# Fitting a nanobody to an acidic and hydrophobic surface

How do you bind a surface where acidic side chains lie beside exposed hydrophobic ones? Carboxylates give up water reluctantly, while valine and leucine favor being covered, and a binder has to accommodate both. That is the problem posed by our target, a bacterial multi-ubiquitin domain-containing protein.

Here is the target: MSEHQTAEVDDDNVVDLLDVEECGKAGRKPPKARRYRIRIDKERYVVEVPEMTGRALLVLAGKTPPEQFTISQKLRGGQTETIGLDDVADFTRRGVERFMTLPLDQTEG

And here is our starting nanobody: QLQLVESGGGLVQAGGSMRLSCAASRNIEYYEVGWHRQAPGKQRELVAKILFSYMDRADSVKGRFTISRDNTKNTVYLQMNSLKVEDTAVYYCAARFLVRPDYYWGQGTQVTVSS

The predicted pose of the binder on its target:
């Protein structure tokens, strides 16, 4: 069964704001938080959910329609992973540092 | 140009249940949608909000109120159980695109809980 169900933000974990990039670079296990600061390209965003799909991240960053872009995550240690539009990027996984977008189909002349 | 229309309010006895609906004029998948309430003489306060599948609720309603959404109907619901006289207020639906600061508001629906 899909785990798509409404989940309450857990107030027993009283971290108010988690900086995902700082936590990922430090190699720490992210605690649950009420808010997550994430970096997409050069901009930072504060969200109140612990995860977002690649599609939602692109929309947040103004990369619309999201089908015309890719999004990847950079992990501690330098590895980069592409995130599918319907795949979930989990801000509470160890080692996630930042997100990067690229357009799919223009660029050059 | 998001329009929100609340429904489902009315008079209910303490201990009872009621479900509010907030119908949106367009797809709300990327909107944070919440219910706020304002009792006479008090400031408007957040009751519950939902973004994607994640919700948050005021402490005063935890265990009693549940917010949910149905994106296929562009509608958000507030299920209110174990109602108390203190829950008497005008309930407003509010939405914003993701975490942007600009909110769209409905007109409000009165909920009155009698003892």
């Amino acid at each position: 069964m899909s785990e798509h169900q409404t989940a309450e933000v857990d107030d027993d974990n009283v971290v108010d704001l988690l900086d995902v990039e700082e936590c990922g670079k430090a190699g720490r296990k992210p605690p649950k938080a009420r808010r997550y600061r994430i970096r997409i390209d050069k901009e930072r965003y504060v969200v109140e959910v612990p995860e977002m799909t690649g599609r939602a991240l692109l929309v947040l960053a103004g990369k619309t329609p999201p089908e015309q872009f890719t999004i990847s995550q950079k992990l501690r240690g330098g590895q980069t992973e592409t995130i599918g539009l319907d795949d979930v990027a989990d801000f509470t996984r160890r080692g996630v540092e930042r997100f990067m977008t690229l357009p799919l189909d223009q660029t050059e002349g | 140009q998001l329009q929100l229309v609340e429904s489902g309010g009315g008079l209910v006895q303490a201990g009872g249940s009621m479900r509010l609906s907030c119908a949106a004029s367009r797809n709300i998948e990327y909107y944070e949608v919440g219910w706020h309430r304002q009792a006479p003489g008090k400031q408007r306060e957040l009751v519950a909000k939902i973004l994607f599948s994640y919700m948050d609720r005021a402490d005063s309603v935890k265990g009693r109120f549940t917010i949910s959404r149905d994106n296929t109907k562009n509608t958000v619901y507030l299920q209110m159980n174990s109602l108390k006289v203190e829950d008497t207020a005008v309930y407003y639906c509010a939405a914003r695109f993701l975490v942007r600061p600009d909110y769209y508001w409905g007109q409000g629906t009165q909920v009155t809980v009698s003892s």

Every structure is a computed model, and every outcome is predicted from such models rather than measured. Numbering runs sequentially along each chain, without an antibody scheme, and residues are the binder's unless I call them the target's.

At the start, CDR2 forms backbone hydrogen bonds with target A7 and V9 and rests against target V49 through M52. CDR1 and CDR3 reach the helix around target V59. We compare each design with the running best, initially this one.

## S53G

We begin in CDR2 with S53G, which leaves predicted binding essentially unchanged. Glycine keeps serine's backbone hydrogen bond to target A7, although Y30 loses contact with target R55. The serine side chain seems to contribute little, and we keep the starting design.

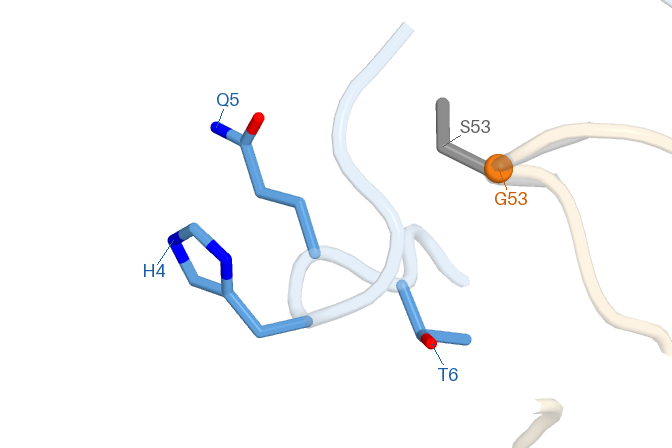
S53G beside target H4, Q5 and T6; close-ups show old side chains in gray, new ones in orange and target residues in blue. Here and below, any dashes link polar atoms that lie close in one sampled model; the text follows the consensus of the predictions, so the two can differ.

## S53R

With S53R, predicted binding is greatly improved. The backbone bond to target A7 stays, and the long, positive side chain adds a salt bridge to target E51. That pairing probably explains the gain, and we carry R53 forward in the running best.

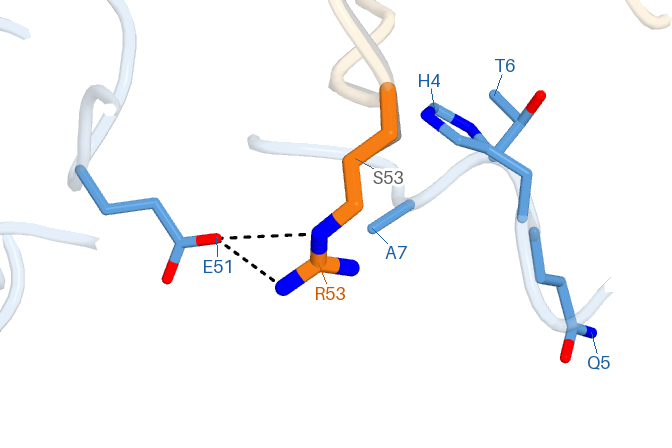
S53R with target A7 and E51.

## R53G+M55T

R53G+M55T is predicted to be very harmful. Neither position keeps a steady contact, so we lose the bridge to target E51, the backbone bonds to target A7 and V9, and methionine's packing. R57 also parts from target E8, suggesting that this whole stretch of CDR2 loosens.

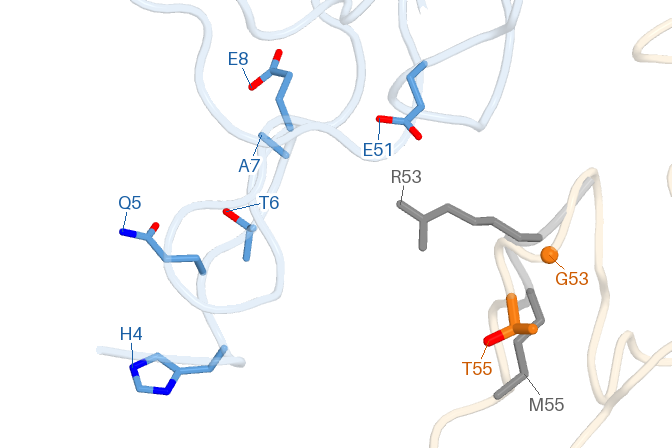
R53G+M55T with target T6, A7, E8 and E51.

## Y54I+F97V

By the score, Y54I+F97V is far inferior. In the running best, Y54 lies against target A7, V49 and P50 and hydrogen-bonds to target E51, while F97 covers target V59. Smaller, branched residues may fill those spaces poorly, but the variant has no reliable modeled position to check.

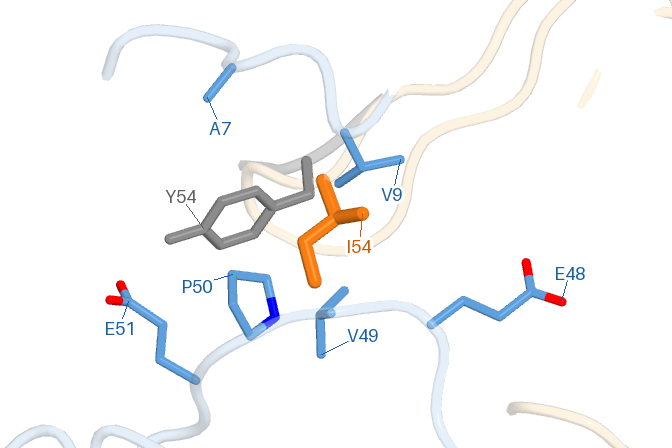
Y54I laid onto the earlier pose, near target A7, V49, P50 and E51.

## R53A

R53A sharply reduces predicted binding. Alanine retains the backbone bond to target A7 but cannot pair with target E51. Although K49 also comes near the like charge of target R34, this single swap points to the arginine's salt bridge as the important loss.

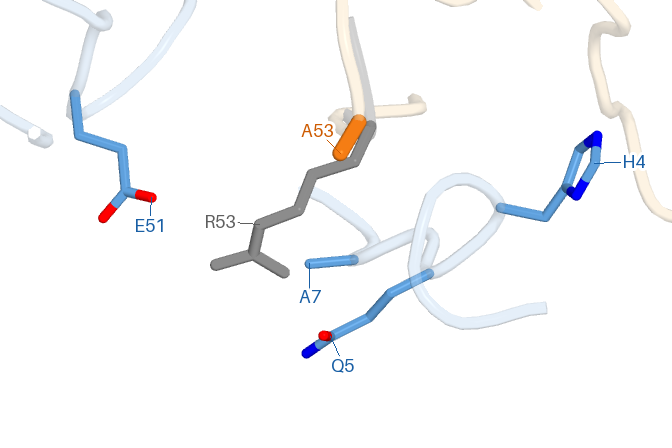
R53A with target A7 and E51.

## I50S+V99M

The pair I50S+V99M is predicted to be harmful. Position 50 only grazes target T6 either way, and methionine extends position 99's packing from target V47 to E48. Elsewhere, K62 gains a bridge to target E8, while Y54 loses target A7 and D56 loses target V9. Those losses may outweigh the gains.

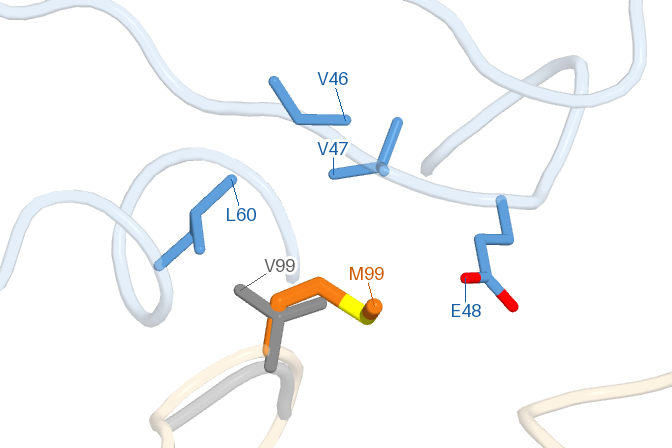
V99M with target V46, V47, E48 and L60.

## M55L+F97L

For M55L+F97L, predicted binding is greatly reduced. Methionine lies along target T6 and E8 and phenylalanine against target V59, but with leucines the binder cannot be placed confidently. Preserving hydrophobicity is apparently not enough, though we cannot say which swap matters more.

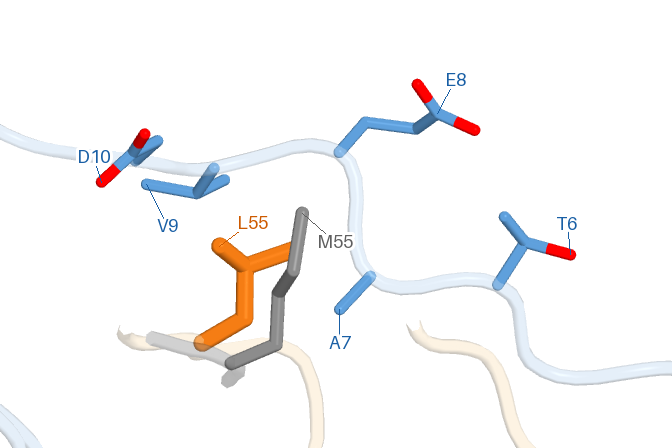
M55L alongside target T6 through D10.

## R53T

R53T is far inferior by the score. Threonine has neither the reach nor the charge to replace the bridge to target E51. That is a plausible cause, but the modeled complex is too uncertain to show the new contacts.

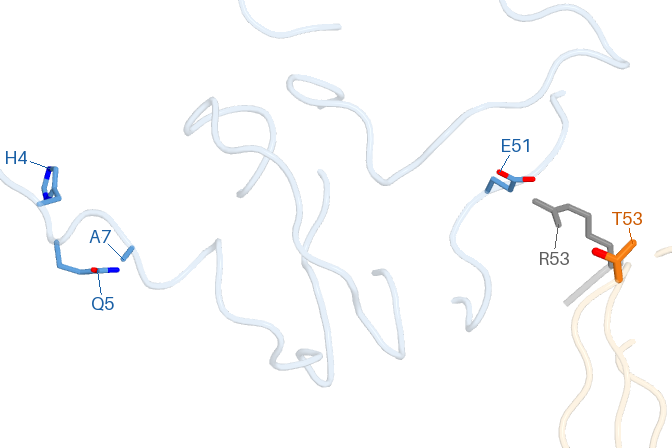
R53T with target A7 and E51.

## R57Y+V99G

Predicted binding is reduced with R57Y+V99G. Tyrosine gives up the salt bridge to target E8, and glycine gives up packing against target V47. The binder shifts, bringing L98 to target M52 but breaking R53's backbone bond to target A7. Either swap could drive that movement.

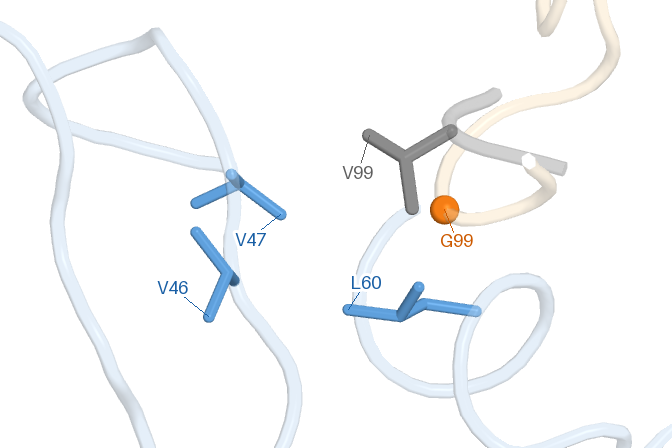
V99G with target V46, V47 and L60.

## L51N+L98Y

L51N+L98Y is predicted to be severely harmful. L51 covers target V49, and L98 covers target V59 and L60. A polar amide and a bulky phenol may suit these hydrophobic spots poorly, though no dependable arrangement emerges to test that idea.

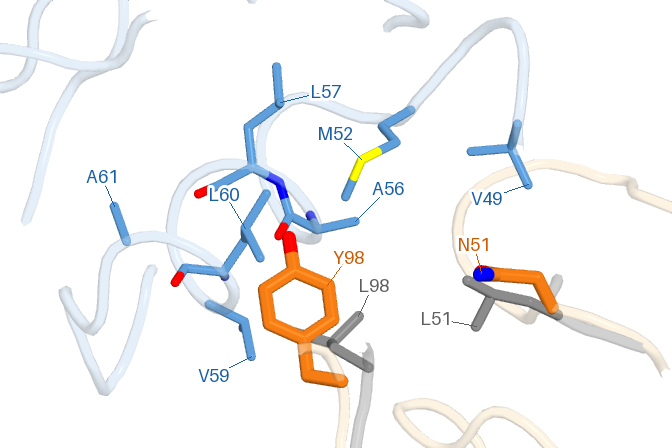
L51N+L98Y laid onto the earlier pose, near target V49, V59 and L60.

## M55L+R57H

With M55L+R57H, the design is far inferior by the score. Leucine only brushes target T6 and E8, and positions 53 and 55 lose their backbone bonds to the target. Histidine hydrogen-bonds to target E8 but, being mostly neutral, is probably a poor substitute for arginine's salt bridge. A new bridge from R96 to target E48 does not compensate.

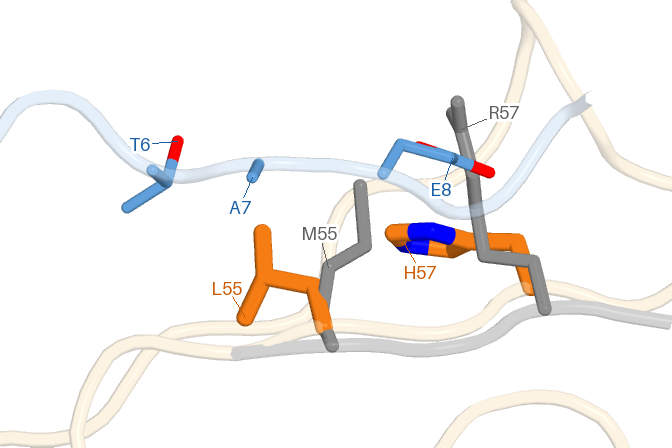
M55L+R57H with target T6, A7 and E8.

## F97I+V99M

In CDR3, F97I+V99M strongly reduces predicted binding. Isoleucine loses phenylalanine's contact with target V59, and methionine merely skims target V46 and V47, the latter previously covered by valine. D56 also leaves target V9. Looser packing is a plausible explanation.

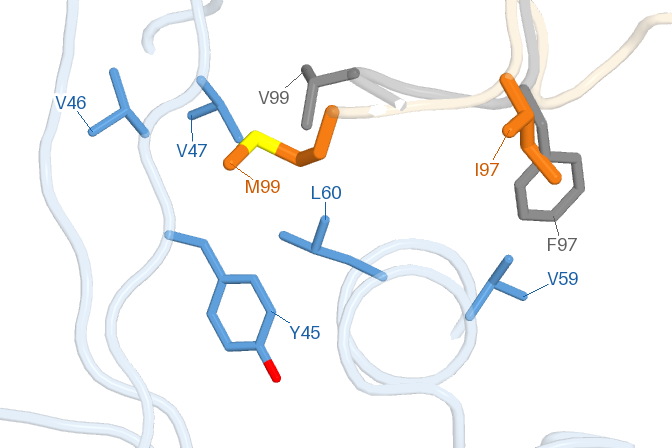
F97I+V99M with target V46, V47 and V59.

## Y30K+R57K

Y30K+R57K is predicted to be very harmful. One lysine puts a charge where tyrosine covers target A56 and V59. The other keeps the charge facing target E8 but changes its reach and geometry. With no trustworthy placement of the binder, the cause remains open.

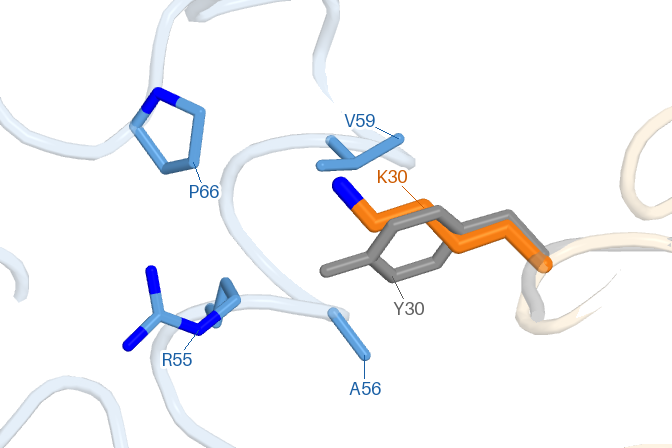
Y30K laid onto the earlier pose, near target R55, A56 and V59.

## R53E+L98W

By the score, R53E+L98W is greatly inferior. Glutamate would repel target E51, arginine's partner, and tryptophan may be too large for leucine's place against target V59 and L60. Both are chemical inferences, since this complex is not modeled with confidence.

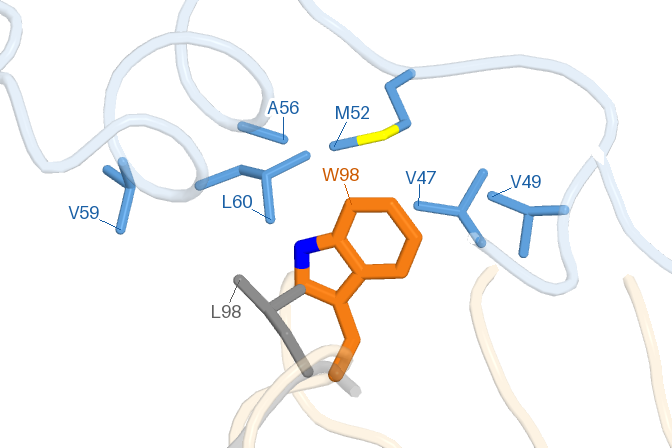
L98W with target M52, A56, V59 and L60.

## R53N+F97L

Predicted binding is much reduced with R53N+F97L. Neutral asparagine cannot form the salt bridge to target E51, and leucine replaces the ring against target V59. The new contacts are uncertain, but the single swaps suggest that losing R53 could be enough.

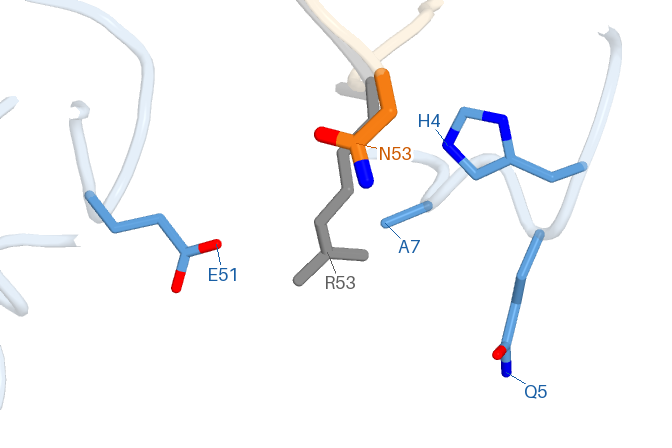
R53N with target A7 and E51.

## L98M+V99G

L98M+V99G is predicted to be helpful. Methionine keeps leucine's contacts with target V59 and L60 and also reaches target M52. Glycine gives up target V47 and F97 eases off target V59, while F52 gains target V49 and R96 bridges to target E48.

A flexible side chain beside a flexible backbone may let CDR3 settle better, though neither swap is isolated here. Both join R53 in the running best.

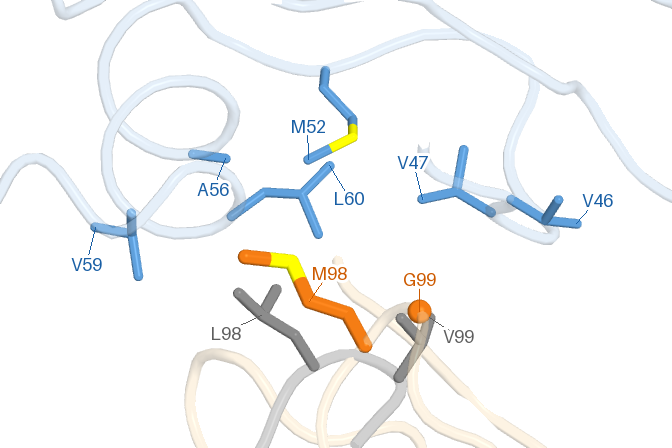
L98M+V99G with target V46, V47, M52, V59 and L60.

## L51M+F52R

The L51M+F52R design is far inferior by the score. The binder sits differently: position 51 leaves target V49, and arginine keeps that contact but loses phenylalanine's hold on target M52 and A56. This hydrophobic patch probably accommodates a charge badly.

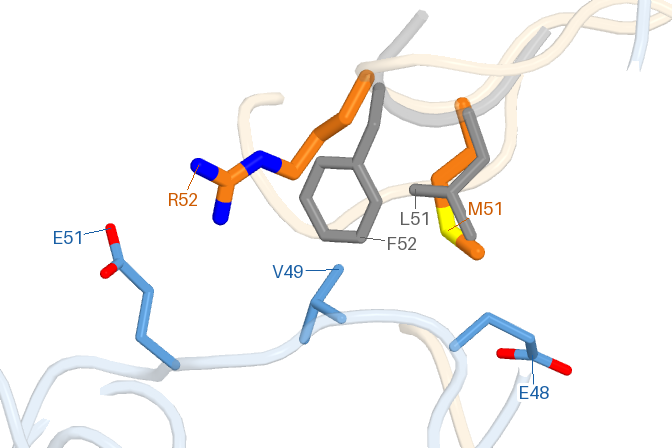
L51M+F52R near target E48, V49 and E51, with the old binder laid onto the new pose.

## E32S+D56S

E32S+D56S improves predicted binding. Beforehand, E32 sits near target E48, and D56 near target E8 and D11, so acid faces acid. The neutral serines hardly touch the target, and R57 now also packs against target E8. Relief of repulsion probably outweighs the reduced packing on target V9. We carry both swaps into the running best.

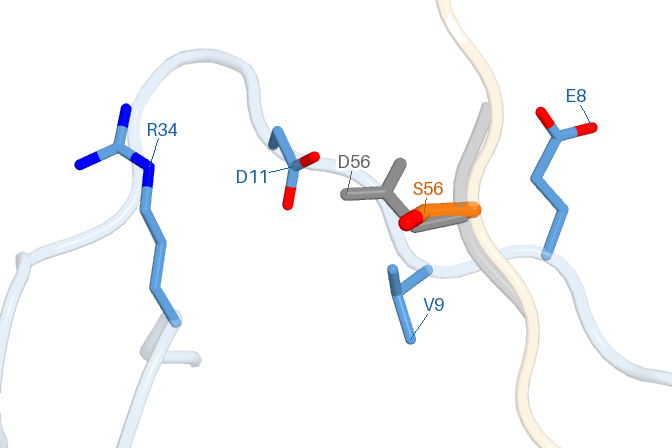
D56S with target E8, V9, D11 and R34.

## Y54F+F97V

Y54F+F97V is predicted to be harmless but brings no clear gain, so the running best stays. Phenylalanine keeps tyrosine's packing without the hydrogen bond to target E51, suggesting that the ring matters more than the hydroxyl. F97 by now only grazes target V59, so valine has little to lose.

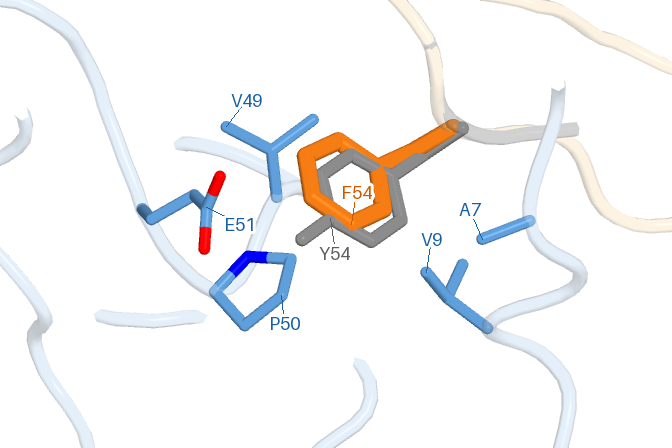
Y54F with target A7, V9, V49, P50 and E51.

## E32S+S53R+D56S+L98M+V99G

Together, the retained swaps give our overall best design, confidently modeled and far superior to the start by the score.

Here is its sequence: QLQLVESGGGLVQAGGSMRLSCAASRNIEYYSVGWHRQAPGKQRELVAKILFRYMSRADSVKGRFTISRDNTKNTVYLQMNSLKVEDTAVYYCAARFMGRPDYYWGQGTQVTVSS

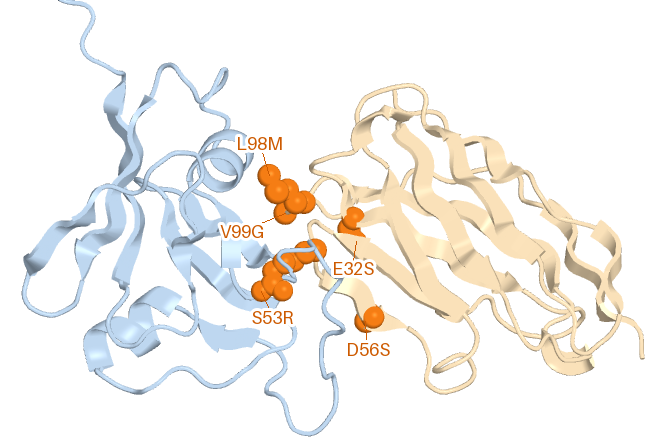
The final complex, with the target pale blue, the binder pale orange and side chains that differ from the start as orange spheres.

So what does this target want? The predictions favor an interface built around CDR2, with backbone bonds from positions 53 and 55 to target A7 and V9, and positive side chains facing the acids. The clearest case is R53 opposite target E51. In the model, R57 also pairs with target E8, and K49 and R96 with target E48. Small, neutral residues are favored at 32 and 56.

For packing, where the evidence comes from paired swaps, the predictions favor an aromatic ring at 54, methionine at 55, and Y30, L51 and F52 over the hydrophobic surface. In CDR3 they favor M98 against the target's helix, together with G99. They argue against shortening R53, facing acid with acid, and putting charged, polar or oversized side chains on the hydrophobic patch.